Design review of an antibody Fv against a Burkholderiaceae aspartate carbamoyltransferase catalytic chain

The binder covered a largely nonpolar patch formed by an alanine-rich helix near the target's N-terminus, the loop leading into it and part of a helix near the C-terminus. The target was the aspartate carbamoyltransferase catalytic chain from Burkholderiaceae, though the sequence may represent only one domain. All structures and binding effects described here were computed, and none was measured.

Target sequence: MTTTKRIVQTQQDFLLAAMATLGMTQTEFAKRLSVADKTLEKWLAPTGGADFTALPDVVWTFVREILAWSEKKG

Starting Fv: VH: EVQLVESGGGLVQPGGSLRLSCAASGFTSDYYWMHWVRQAPGKGLEWVAYITNIVDVTSYADSVKGRFTISADTSKNTAYLQMNSLRAEDTAVYYCARNQFSSSRDNLRHLFYWGQGTLVTVSS VL: DIQMTQSPSSLSASVGDRVTITCRASQSIGNNLAWYQQKPGKAPKLLIYSASTLQSGVPSRFSGSRSGTDFTLTISSLQPEDFATYYCQQAGKMMRLTFGQGTKVEIK

Predicted structure:
């Protein structure tokens, strides 16, 4: 049983929050990450679904660095 | 039942400090974008700051940057606003407010849940 | 930063009137605009988000629209409970929020 007090960050929530913060469309964000639109679609697909692909650790890090850089400029 | 409850308001002298708390309950997700929005007596709404545990970002209005610090304790589902070097113009009702977490990034941009506010009065 | 110009600052109307409140953004914000209602002594309440999407539980007499950078909140037939102050809001880069200055709707 998972406790409600422990944060478990889904990759979909992380990517949606990043796009909202950066003010980017999904297409703009895919371009910023240098991936195909379809690749980002698979990362956003529901966990456990047929179209789901796990977000690589290097992409997690890259998005965090983009956000950190943008936060310093803002 | 979703609730946001602010506490910590009161009367303080200019230059003083206060710490506000915003306790959240009834949410189905542990993720949050928690904002503070203030309203001076008889005036409009002014955004103050937010914190999010989703992408580890904080942000502040220019009027409070360097004086206010927002933080959160995820285990208590509570956000805090440490207010230092208070000025008379900081007198306001302080609301905490939260987005509705969903699969749409547009829902992240707007404040679906509000507390009832806590009054901060900065006066000699 | 994007400036939001809300008009009018106040208006007087009778029950049953059609009421229109506008916000203009200083530059394009797409549909990134919300409308809130606030009654005296109460917290604001979200009415409309994404410019025209009605929040759950909000009566259908409320509607929102966009033409370019001009946004409109319309109350088709004003009811006694609609006398309140209304605010528009947008979110800029890094989710910095900006509110309009408000429109107080008073009974005539």
């Amino acid at each position: 049983m998972t406790t409600t007090k422990r944060i478990v960050q889904t990759q979909q929530d992380f990517l949606l929050a990043a796009m909202a913060t950066l003010g980017m469309t999904q297409t703009e964000f895919a371009k910023r990450l240098s991936v195909a639109d379809k690749t980002l679609e698979k990362w956003l697909a529901p966990t456990g679904g047929a179209d789901f692909t796990a977000l690589p650790d290097v992409v997690w890090t890259f998005v965090r660095e983009i956000l950190a850089w943008s936060e310093k400029k803002g | 039942e979703v609730q946001l409850v602010e506490s910590g308001g009161g009367l303080v002298q200019p230059g003083g400090s206060l710490r506000l708390s915003c306790a959240a309950s009834g949410f189905t997700s542990d993720y949050y974008w928690m904002h503070w929005v203030r309203q001076a007596p008889g005036k409009g709404l002014e955004w103050v700051a937010y914190i999010t545990n989703i992408v580890d970002v904080t942000s502040y209005a220019d009027s409070v940057k360097g004086r206010f610090t927002i933080s959160a304790d995820t285990s208590k589902n509570t956000a805090y606003l440490q207010m230092n070097s208070l000025r008379a113009e900081d007198t306001a009702v302080y609301y905490c407010a939260r987005n509705q977490f969903s699969s749409s990034r547009d829902n992240l941009r707007h404040l679906f849940y509000w507390g009832q506010g806590t009054l901060v009065t900065v006066s000699s | 930063d994007i400036q939001m110009t809300q008009s009018p600052s106040s208006l007087s109307a009778s029950v049953g009137d059609r009421v229109t409140i506008t916000c203009r953004a200083s530059q394009s914000i797409g549909n990134n605009l919300a409308w809130y209602q606030q009654k005296p002594g109460k917290a604001p309440k979200l009415l409309i988000y994404s410019a025209s999407t009605l929040q759950s539980g909000v009566p259908s007499r409320f509607s929102g629209s966009r033409s370019g950078t001009d946004f409109t909140l319309t109350i088709s037939s004003l009811q006694p409970e609609d006398f309140a102050t209304y605010y528009c809001q947008q979110a800029g880069k890094m989710m910095r929020l900006t509110f309009g200055q408000g429109t107080k709707v008073e009974i005539k």

Residues are numbered sequentially along each chain, without a standard antibody scheme. At the start, heavy CDR-H1 and CDR-H2 lay against the stretch from target Ile7 to Ala18, with heavy Val55 also reaching target Leu67. CDR-H3 and light CDR-L3 converged around target Ala20 and Thr21. Each step mutated the incumbent, the best design up to that point, and was compared with it.

Step 1. The binder with heavy V57T/T58K/R105L was predicted to bind more avidly than the starting design. In CDR-H2, heavy Val57 had rested on target Glu71, whereas Thr57 packed against target Thr21 and hydrogen-bonded to it. Heavy Lys58 lost the backbone hydrogen bond that Thr58 had made to target Glu71. In CDR-H3, heavy Arg105 had lain on target Ala20, and its replacement moved onto target Leu16, a natural partner for leucine. The pose shifted, and heavy Ser103 gained a hydrogen bond to target Asp13, while heavy Arg109 and light Met94 lost theirs to target Ala20 and Thr21, respectively. Better-matched chemistry at heavy 57 and 105 may have outweighed these losses, though neither was tested alone. This variant became the incumbent.

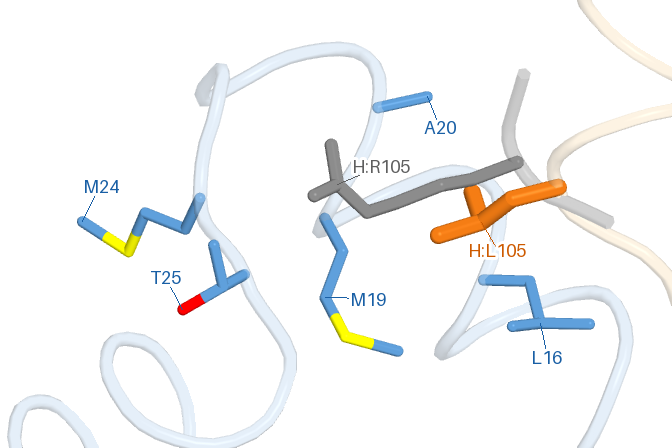
Heavy R105L near target Leu16, Met19 and Ala20, with the old side chain gray, the new one orange and target residues blue. Dashes in these pictures mark polar contacts in a single prediction; the discussion ignores those that don't recur across predictions.

Step 2. When heavy W33F/T52D/L105R was introduced, predicted binding declined sharply. Heavy Trp33 had packed on target Ala17 and heavy Leu105 on target Leu16, while heavy Thr52 had no lasting contact. The variant could not be placed reliably, so its contacts were unknown. Returning a charge to the leucine contact, or adding one at heavy 52, could have been costly, but the mutations could not be separated. The incumbent stayed.

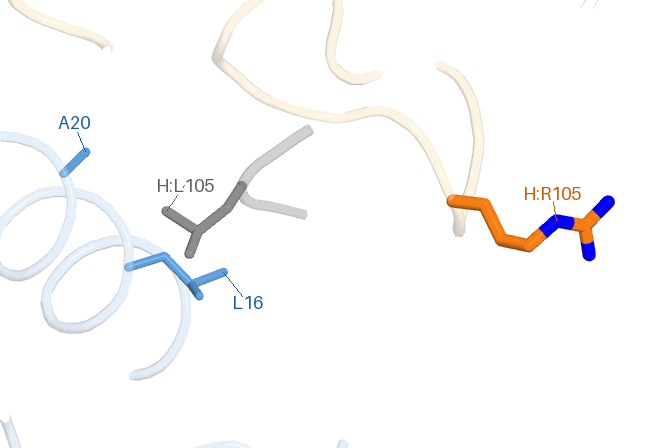
Heavy L105R, laid onto the earlier design's pose, with target Leu16 and Ala20.

Step 3. The heavy T57H and light K93L/M94Q variant engaged the target less strongly than the incumbent in the model. Heavy His57 still touched target Thr21 but lacked the threonine's hydrogen bond, and the bond from heavy Ser103 to target Asp13 also disappeared. In CDR-L3, light Leu93 lay on target Gly23 as lysine had, and light Gln94 only grazed target Ala20 through Gly23, like the methionine before it. Losing two hydrogen bonds without compensation was a plausible cause, and the mutations were dropped.

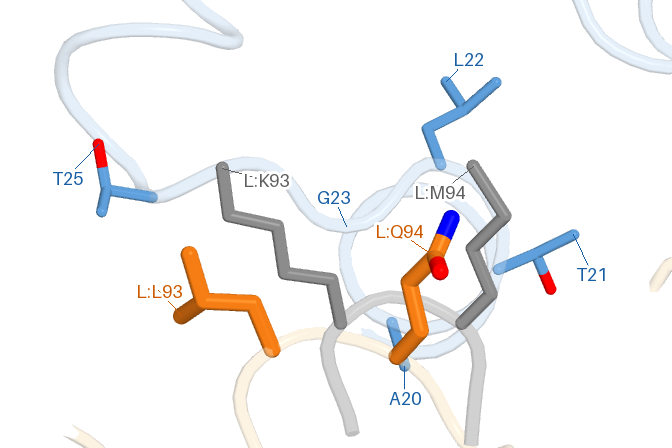
Light M94Q and K93L beside target Ala20, Thr21, Leu22 and Gly23.

Step 4. Heavy S104K and light M94I came next, and predicted affinity worsened. Heavy Ser104 had brushed target Leu16, but the longer, charged lysine found no steady partner. Light Ile94 packed on target Thr21, which methionine had only skimmed. In a shifted pose, heavy Trp33 and Leu108 reached target Ala20, and heavy Tyr31 bonded to the backbone of target Gln9. These gains apparently did not repay the loss of the heavy Thr57 and Ser103 hydrogen bonds and of light Met95 packing on target Ala20. Neither mutation was kept.

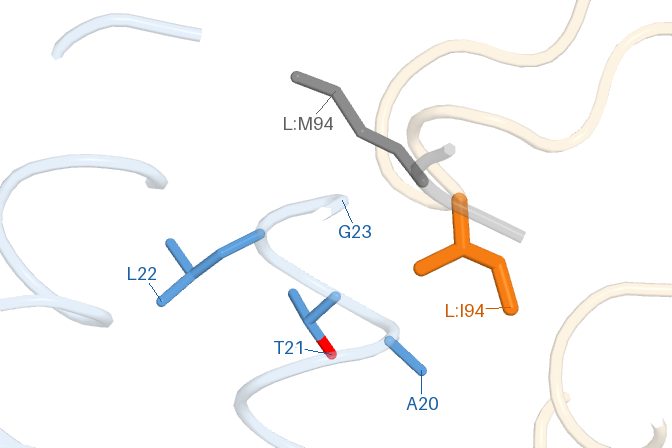
Light M94I beside target Ala20, Thr21, Leu22 and Gly23.

Step 5. Judged against the incumbent, the heavy S29F/Y31V/F101L variant had a much looser predicted hold. Heavy Tyr31 had covered target Val8 and Gln9, heavy Phe101 had lain against target Asp13, and heavy Ser29 had just reached target Ile7. No dependable pose emerged. Trading two broad aromatic rings for smaller aliphatic groups may have removed useful surface, although the new bulk at heavy 29 could also have been responsible. The variant was set aside.

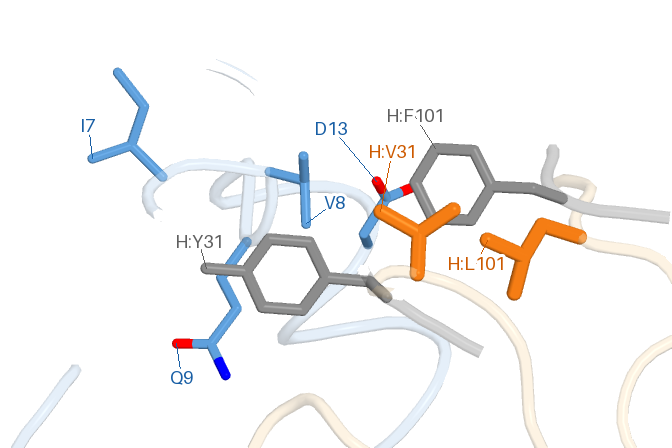
Heavy Y31V and F101L with target Ile7, Val8, Gln9 and Asp13.

Step 6. After heavy I54V/V55T/S103D, the binder was expected to bind more loosely, and its position on the target was uncertain. Heavy Ile54 had packed on target Ala17 and made a backbone hydrogen bond to Gln9, and valine offered less surface there. Heavy Val55 had sat among target Phe14, Ala17, Ala18 and Leu67, a nonpolar setting likely to disfavor a threonine hydroxyl. Heavy Asp103 put an acid where serine had bonded to target Asp13, inviting repulsion. Any of these could have contributed, and none was retained.

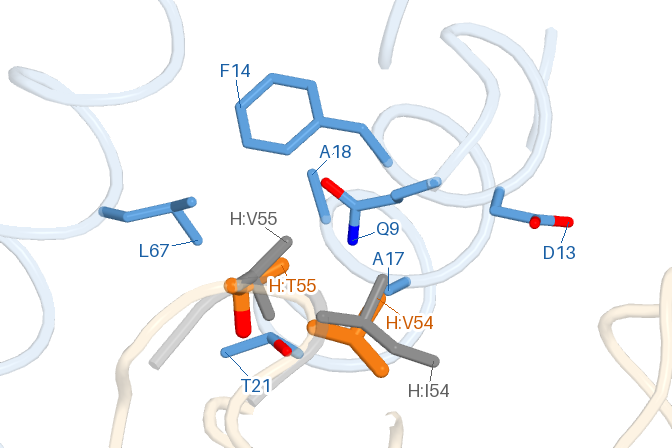
Heavy V55T and I54V with target Gln9, Asp13, Phe14, Ala17, Ala18 and Leu67.

Step 7. The binder with heavy S29F/L105R and light M94G was predicted to bind far less avidly than the incumbent. The model gave no trustworthy arrangement. Heavy Ser29 and light Met94 had made only glancing contacts, so replacing heavy Leu105 on target Leu16 was the clearest direct change, though glycine may also have made CDR-L3 more flexible. Both heavy mutations had appeared in earlier variants that could not be placed, which cast suspicion on each without isolating either. The incumbent remained.

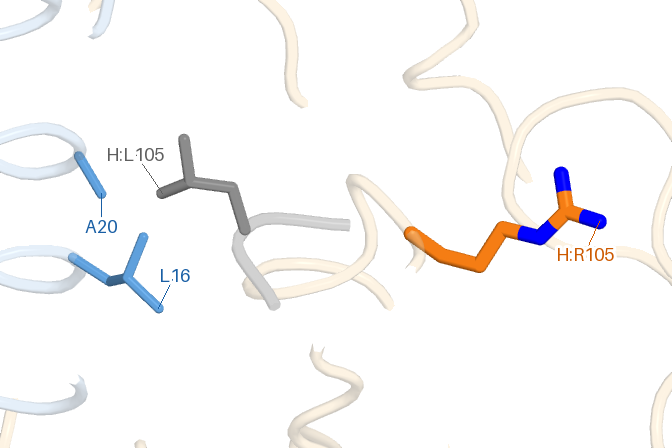
Heavy L105R, laid onto the earlier design's pose, beside target Leu16 and Ala20.

Step 8. When heavy Y32L/W33F and light N32D were introduced, predicted binding improved. Heavy Phe33 kept the tryptophan's contact with target Ala17, while position 32 of each chain had no steady target contact before or after. The pose moved, letting heavy Tyr31 pack on and hydrogen-bond to target Asp13, and heavy Tyr50 bond to target Thr21. The two tyrosines took over partners from heavy Ser103 and Thr57, whose bonds were lost, as was light Met95 packing on target Ala20. The benefit may have come from this reseating. W33F had also been present in step 2, so it evidently did not prevent binding in the model by itself. All three mutations were carried forward.

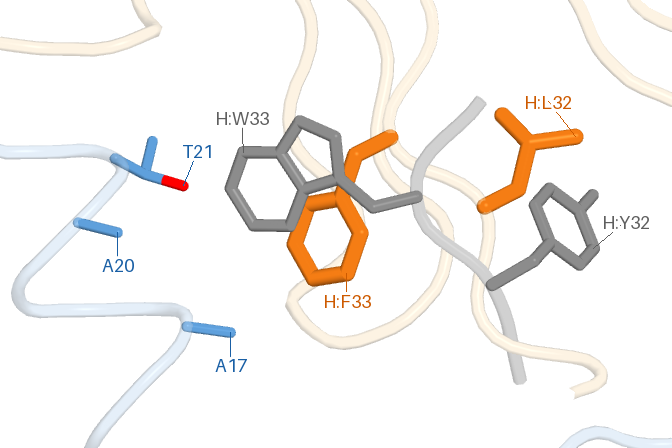
Heavy W33F and Y32L with target Ala17, Ala20 and Thr21.

Step 9. The heavy N99S/Q100L variant engaged the target more strongly than the incumbent, according to the prediction. Neither position, at the start of CDR-H3, held a target contact in either form. Elsewhere, heavy Arg109 moved its hydrogen bond from the backbone of target Met24 to that of Ala20. Light Met94 switched its backbone-to-backbone bond from target Ala20 to Thr21 and packed there, while light Lys93 left target Leu22. The mutations may have acted indirectly, by changing how CDR-H3 sat beside CDR-L3. This became the incumbent.

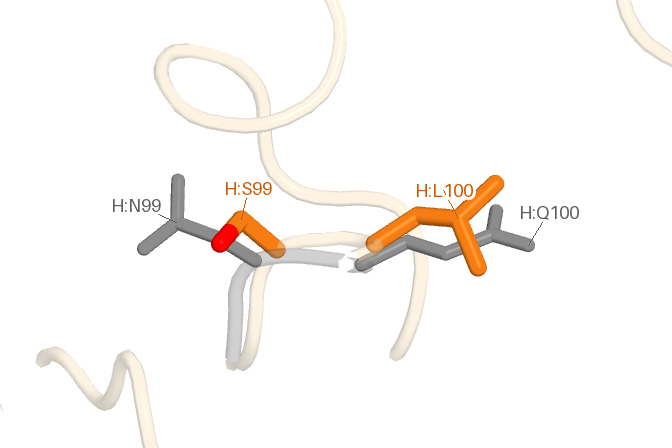
Heavy N99S and Q100L, with no target residue close enough to be drawn.

Step 10. With heavy L108N/R109Q, predicted affinity worsened greatly. Both original residues had packed on target Ala20, and heavy Arg109 had also bonded to its backbone. The two amides hardly reached it, probably because asparagine is a poor partner for a methyl group and glutamine lacks arginine's length. Heavy Tyr50 also lost its bond to target Thr21, and heavy Ile54 its packing on target Gln9 and Asp13. New contacts from heavy Thr57 to target Leu67 and heavy Phe101 to target Ala17 did not rescue the variant, which was discarded.

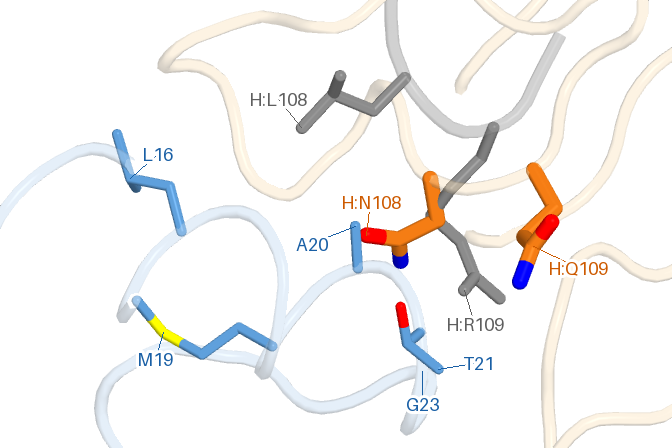
Heavy R109Q and L108N with target Leu16, Met19, Ala20, Thr21 and Gly23.

Step 11. Against the incumbent, the heavy D56N/S102Y and light G92N variant's modelled hold was far looser. All three sites were peripheral. Heavy Asp56 had grazed target Arg6 and Glu71, and asparagine kept only the latter. Heavy Tyr102 lost serine's faint contact with target Leu16, while light Asn92 stayed marginally near target Gly23. These small changes did not explain so large a drop. More suggestively, the bonds from heavy Arg109 to target Ala20 and light Met94 to target Thr21 both vanished, perhaps because larger residues disturbed the two CDR3 loops. The incumbent was unchanged.

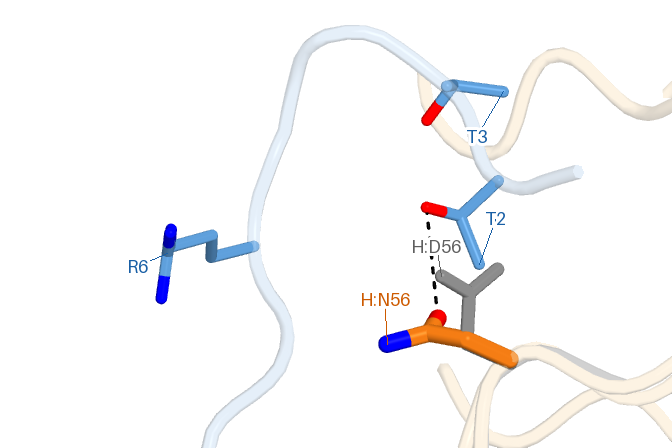
Heavy D56N near target Thr2, Thr3 and Arg6.

Step 12. After heavy Y50W/L105F and light M95Y, the binder was expected to bind more loosely. Heavy Trp50 packed on target Thr21 but lacked the tyrosine's hydrogen bond. Heavy Phe105 touched target Met19 and Ala20 but missed Leu16, which leucine had also covered. Light Tyr95 kept packing on target Thr21, yet lost the backbone bond to it and the contact with Ala20. Heavy Phe33 slid from target Ala17 to Thr21, and a new salt bridge between light Lys93 and target Glu28 did not make up the difference. The larger rings seemed to fit this helix less well, and were not adopted.

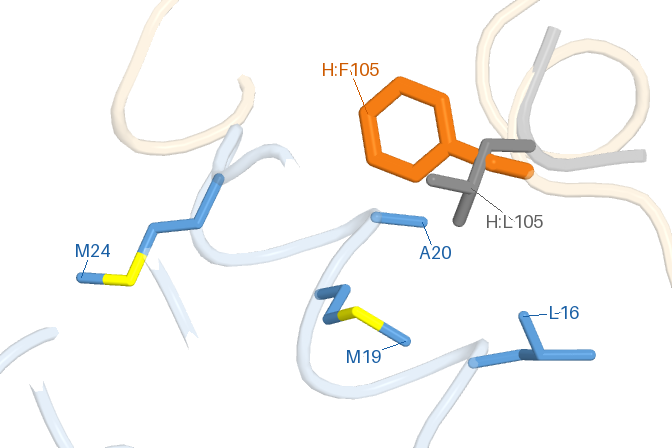
Heavy L105F with target Leu16, Met19, Ala20 and Met24.

Step 13. The binder with heavy Y31N/T57L/K58T was predicted to bind less avidly than the incumbent. Heavy Asn31 preserved the hydrogen bond to target Asp13 but gave up the ring's packing on target Ile7, Gln9 and Asp13. Heavy Leu57 added target Leu67 to its Thr21 contact, and heavy 58 remained marginal. Heavy Asn53 also left target Ile7, and light Met95 lost its backbone bond to target Thr21. Together with step 5, this suggested that the ring at heavy 31 mattered as well as its hydroxyl. The mutations were not kept.

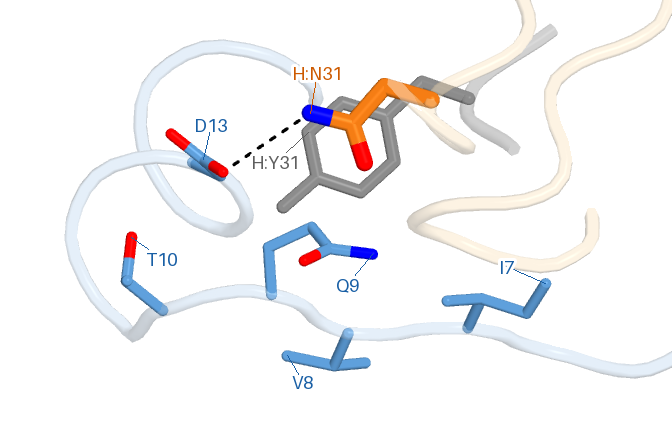
Heavy Y31N with target Ile7, Val8, Gln9, Thr10 and Asp13.

Step 14. When heavy F33A/V55I and light M94L were introduced, computed binding declined steeply. Heavy Ala33 was too short to keep the ring's contact with target Ala17. Heavy Ile55 retained target Phe14, Ala17 and Leu67 but exchanged Ala18 for Thr21, perhaps sitting differently because of its extra carbon. Light Leu94 moved its backbone bond from target Thr21 to Ala20 and left Ser70 and Glu71, which light Met95 picked up. Heavy Arg109 again lost its bond to target Ala20. Several central contacts changed at once, so no single cause stood out. The incumbent stayed.

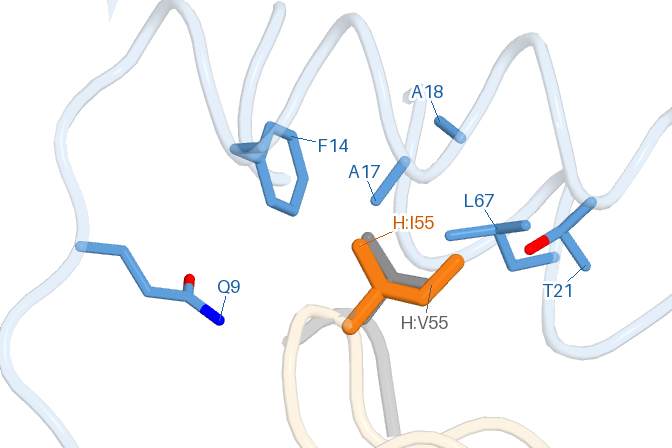
Heavy V55I among target Phe14, Ala17, Ala18, Thr21 and Leu67.

Step 15. The heavy L108I and light M94I variant engaged the target much less strongly than the incumbent in the model. Heavy Ile108 still packed on target Ala20. Light Ile94 touched target Ala20 and Thr21 but lost methionine's backbone bond to Thr21 and its reach to Ser70 and Glu71. Heavy Arg109 and light Met95 both came off target Ala20. Although both substitutions preserved hydrophobicity, branching next to the backbone may have crowded this junction. Neither was retained.

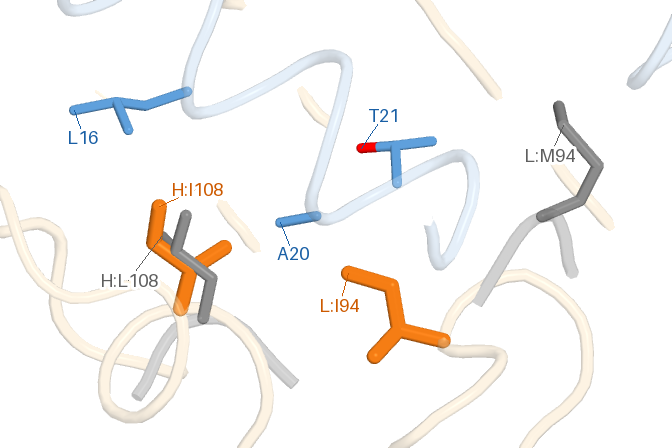
Light M94I and heavy L108I with target Leu16, Ala20 and Thr21, the old binder laid onto the new pose.

The best design overall was that of step 9, carrying heavy Y32L/W33F/V57T/T58K/N99S/Q100L/R105L and light N32D. It was predicted to bind far better than the starting design, with moderate confidence in its interface. That model also showed heavy framework residues Lys65 and Ser71 bonding to the backbones of target Gly74 and Met1, respectively, contacts that no step probed directly.

Final Fv: VH: EVQLVESGGGLVQPGGSLRLSCAASGFTSDYLFMHWVRQAPGKGLEWVAYITNIVDTKSYADSVKGRFTISADTSKNTAYLQMNSLRAEDTAVYYCARSLFSSSLDNLRHLFYWGQGTLVTVSS VL: DIQMTQSPSSLSASVGDRVTITCRASQSIGNDLAWYQQKPGKAPKLLIYSASTLQSGVPSRFSGSRSGTDFTLTISSLQPEDFATYYCQQAGKMMRLTFGQGTKVEIK

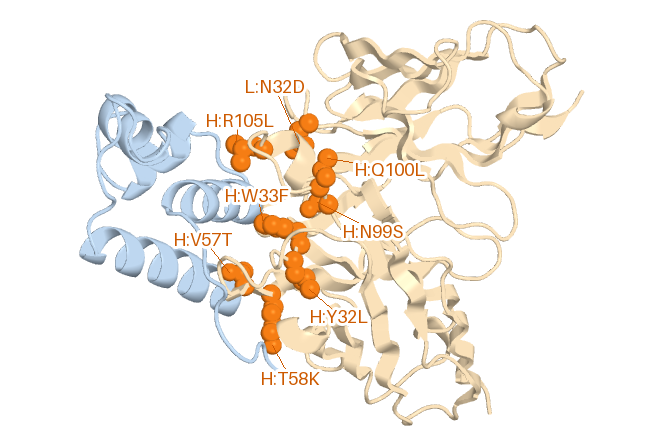
The final complex, with the target pale blue, the binder pale orange and side chains that differ from the start as orange spheres.

The predictions favored close nonpolar packing along the target's alanine-rich helix, secured by a few hydrogen bonds. That meant a small hydrophobe at heavy Val55 among target Phe14, Ala17, Ala18 and Leu67, with heavy Ile54 and an aromatic ring at heavy 33 over target Ala17. Heavy Leu105 suited target Leu16, Met19 and Ala20, and heavy Leu108 added cover on Ala20. Toward the N-terminus, heavy Tyr31 supplied both a ring and a bond to target Asp13, which heavy Phe101 also touched. At the helix's other end, the favored design bonded heavy Arg109 to the target Ala20 backbone, and heavy Tyr50 and the backbones of light Met94 and Met95 to target Thr21. Every variant after step 9 that lost the Arg109 bond fared far worse, although step 1 had improved despite losing it.

The predictions argued against polar or charged replacements at the nonpolar contacts, small residues at heavy 31 and 33, larger rings around target Ala20 and Thr21, and replacing light Met94. Positions with no direct contact were worth varying, since they could apparently reposition the loops. Because every mutation came with others, these preferences remained inferences from combinations.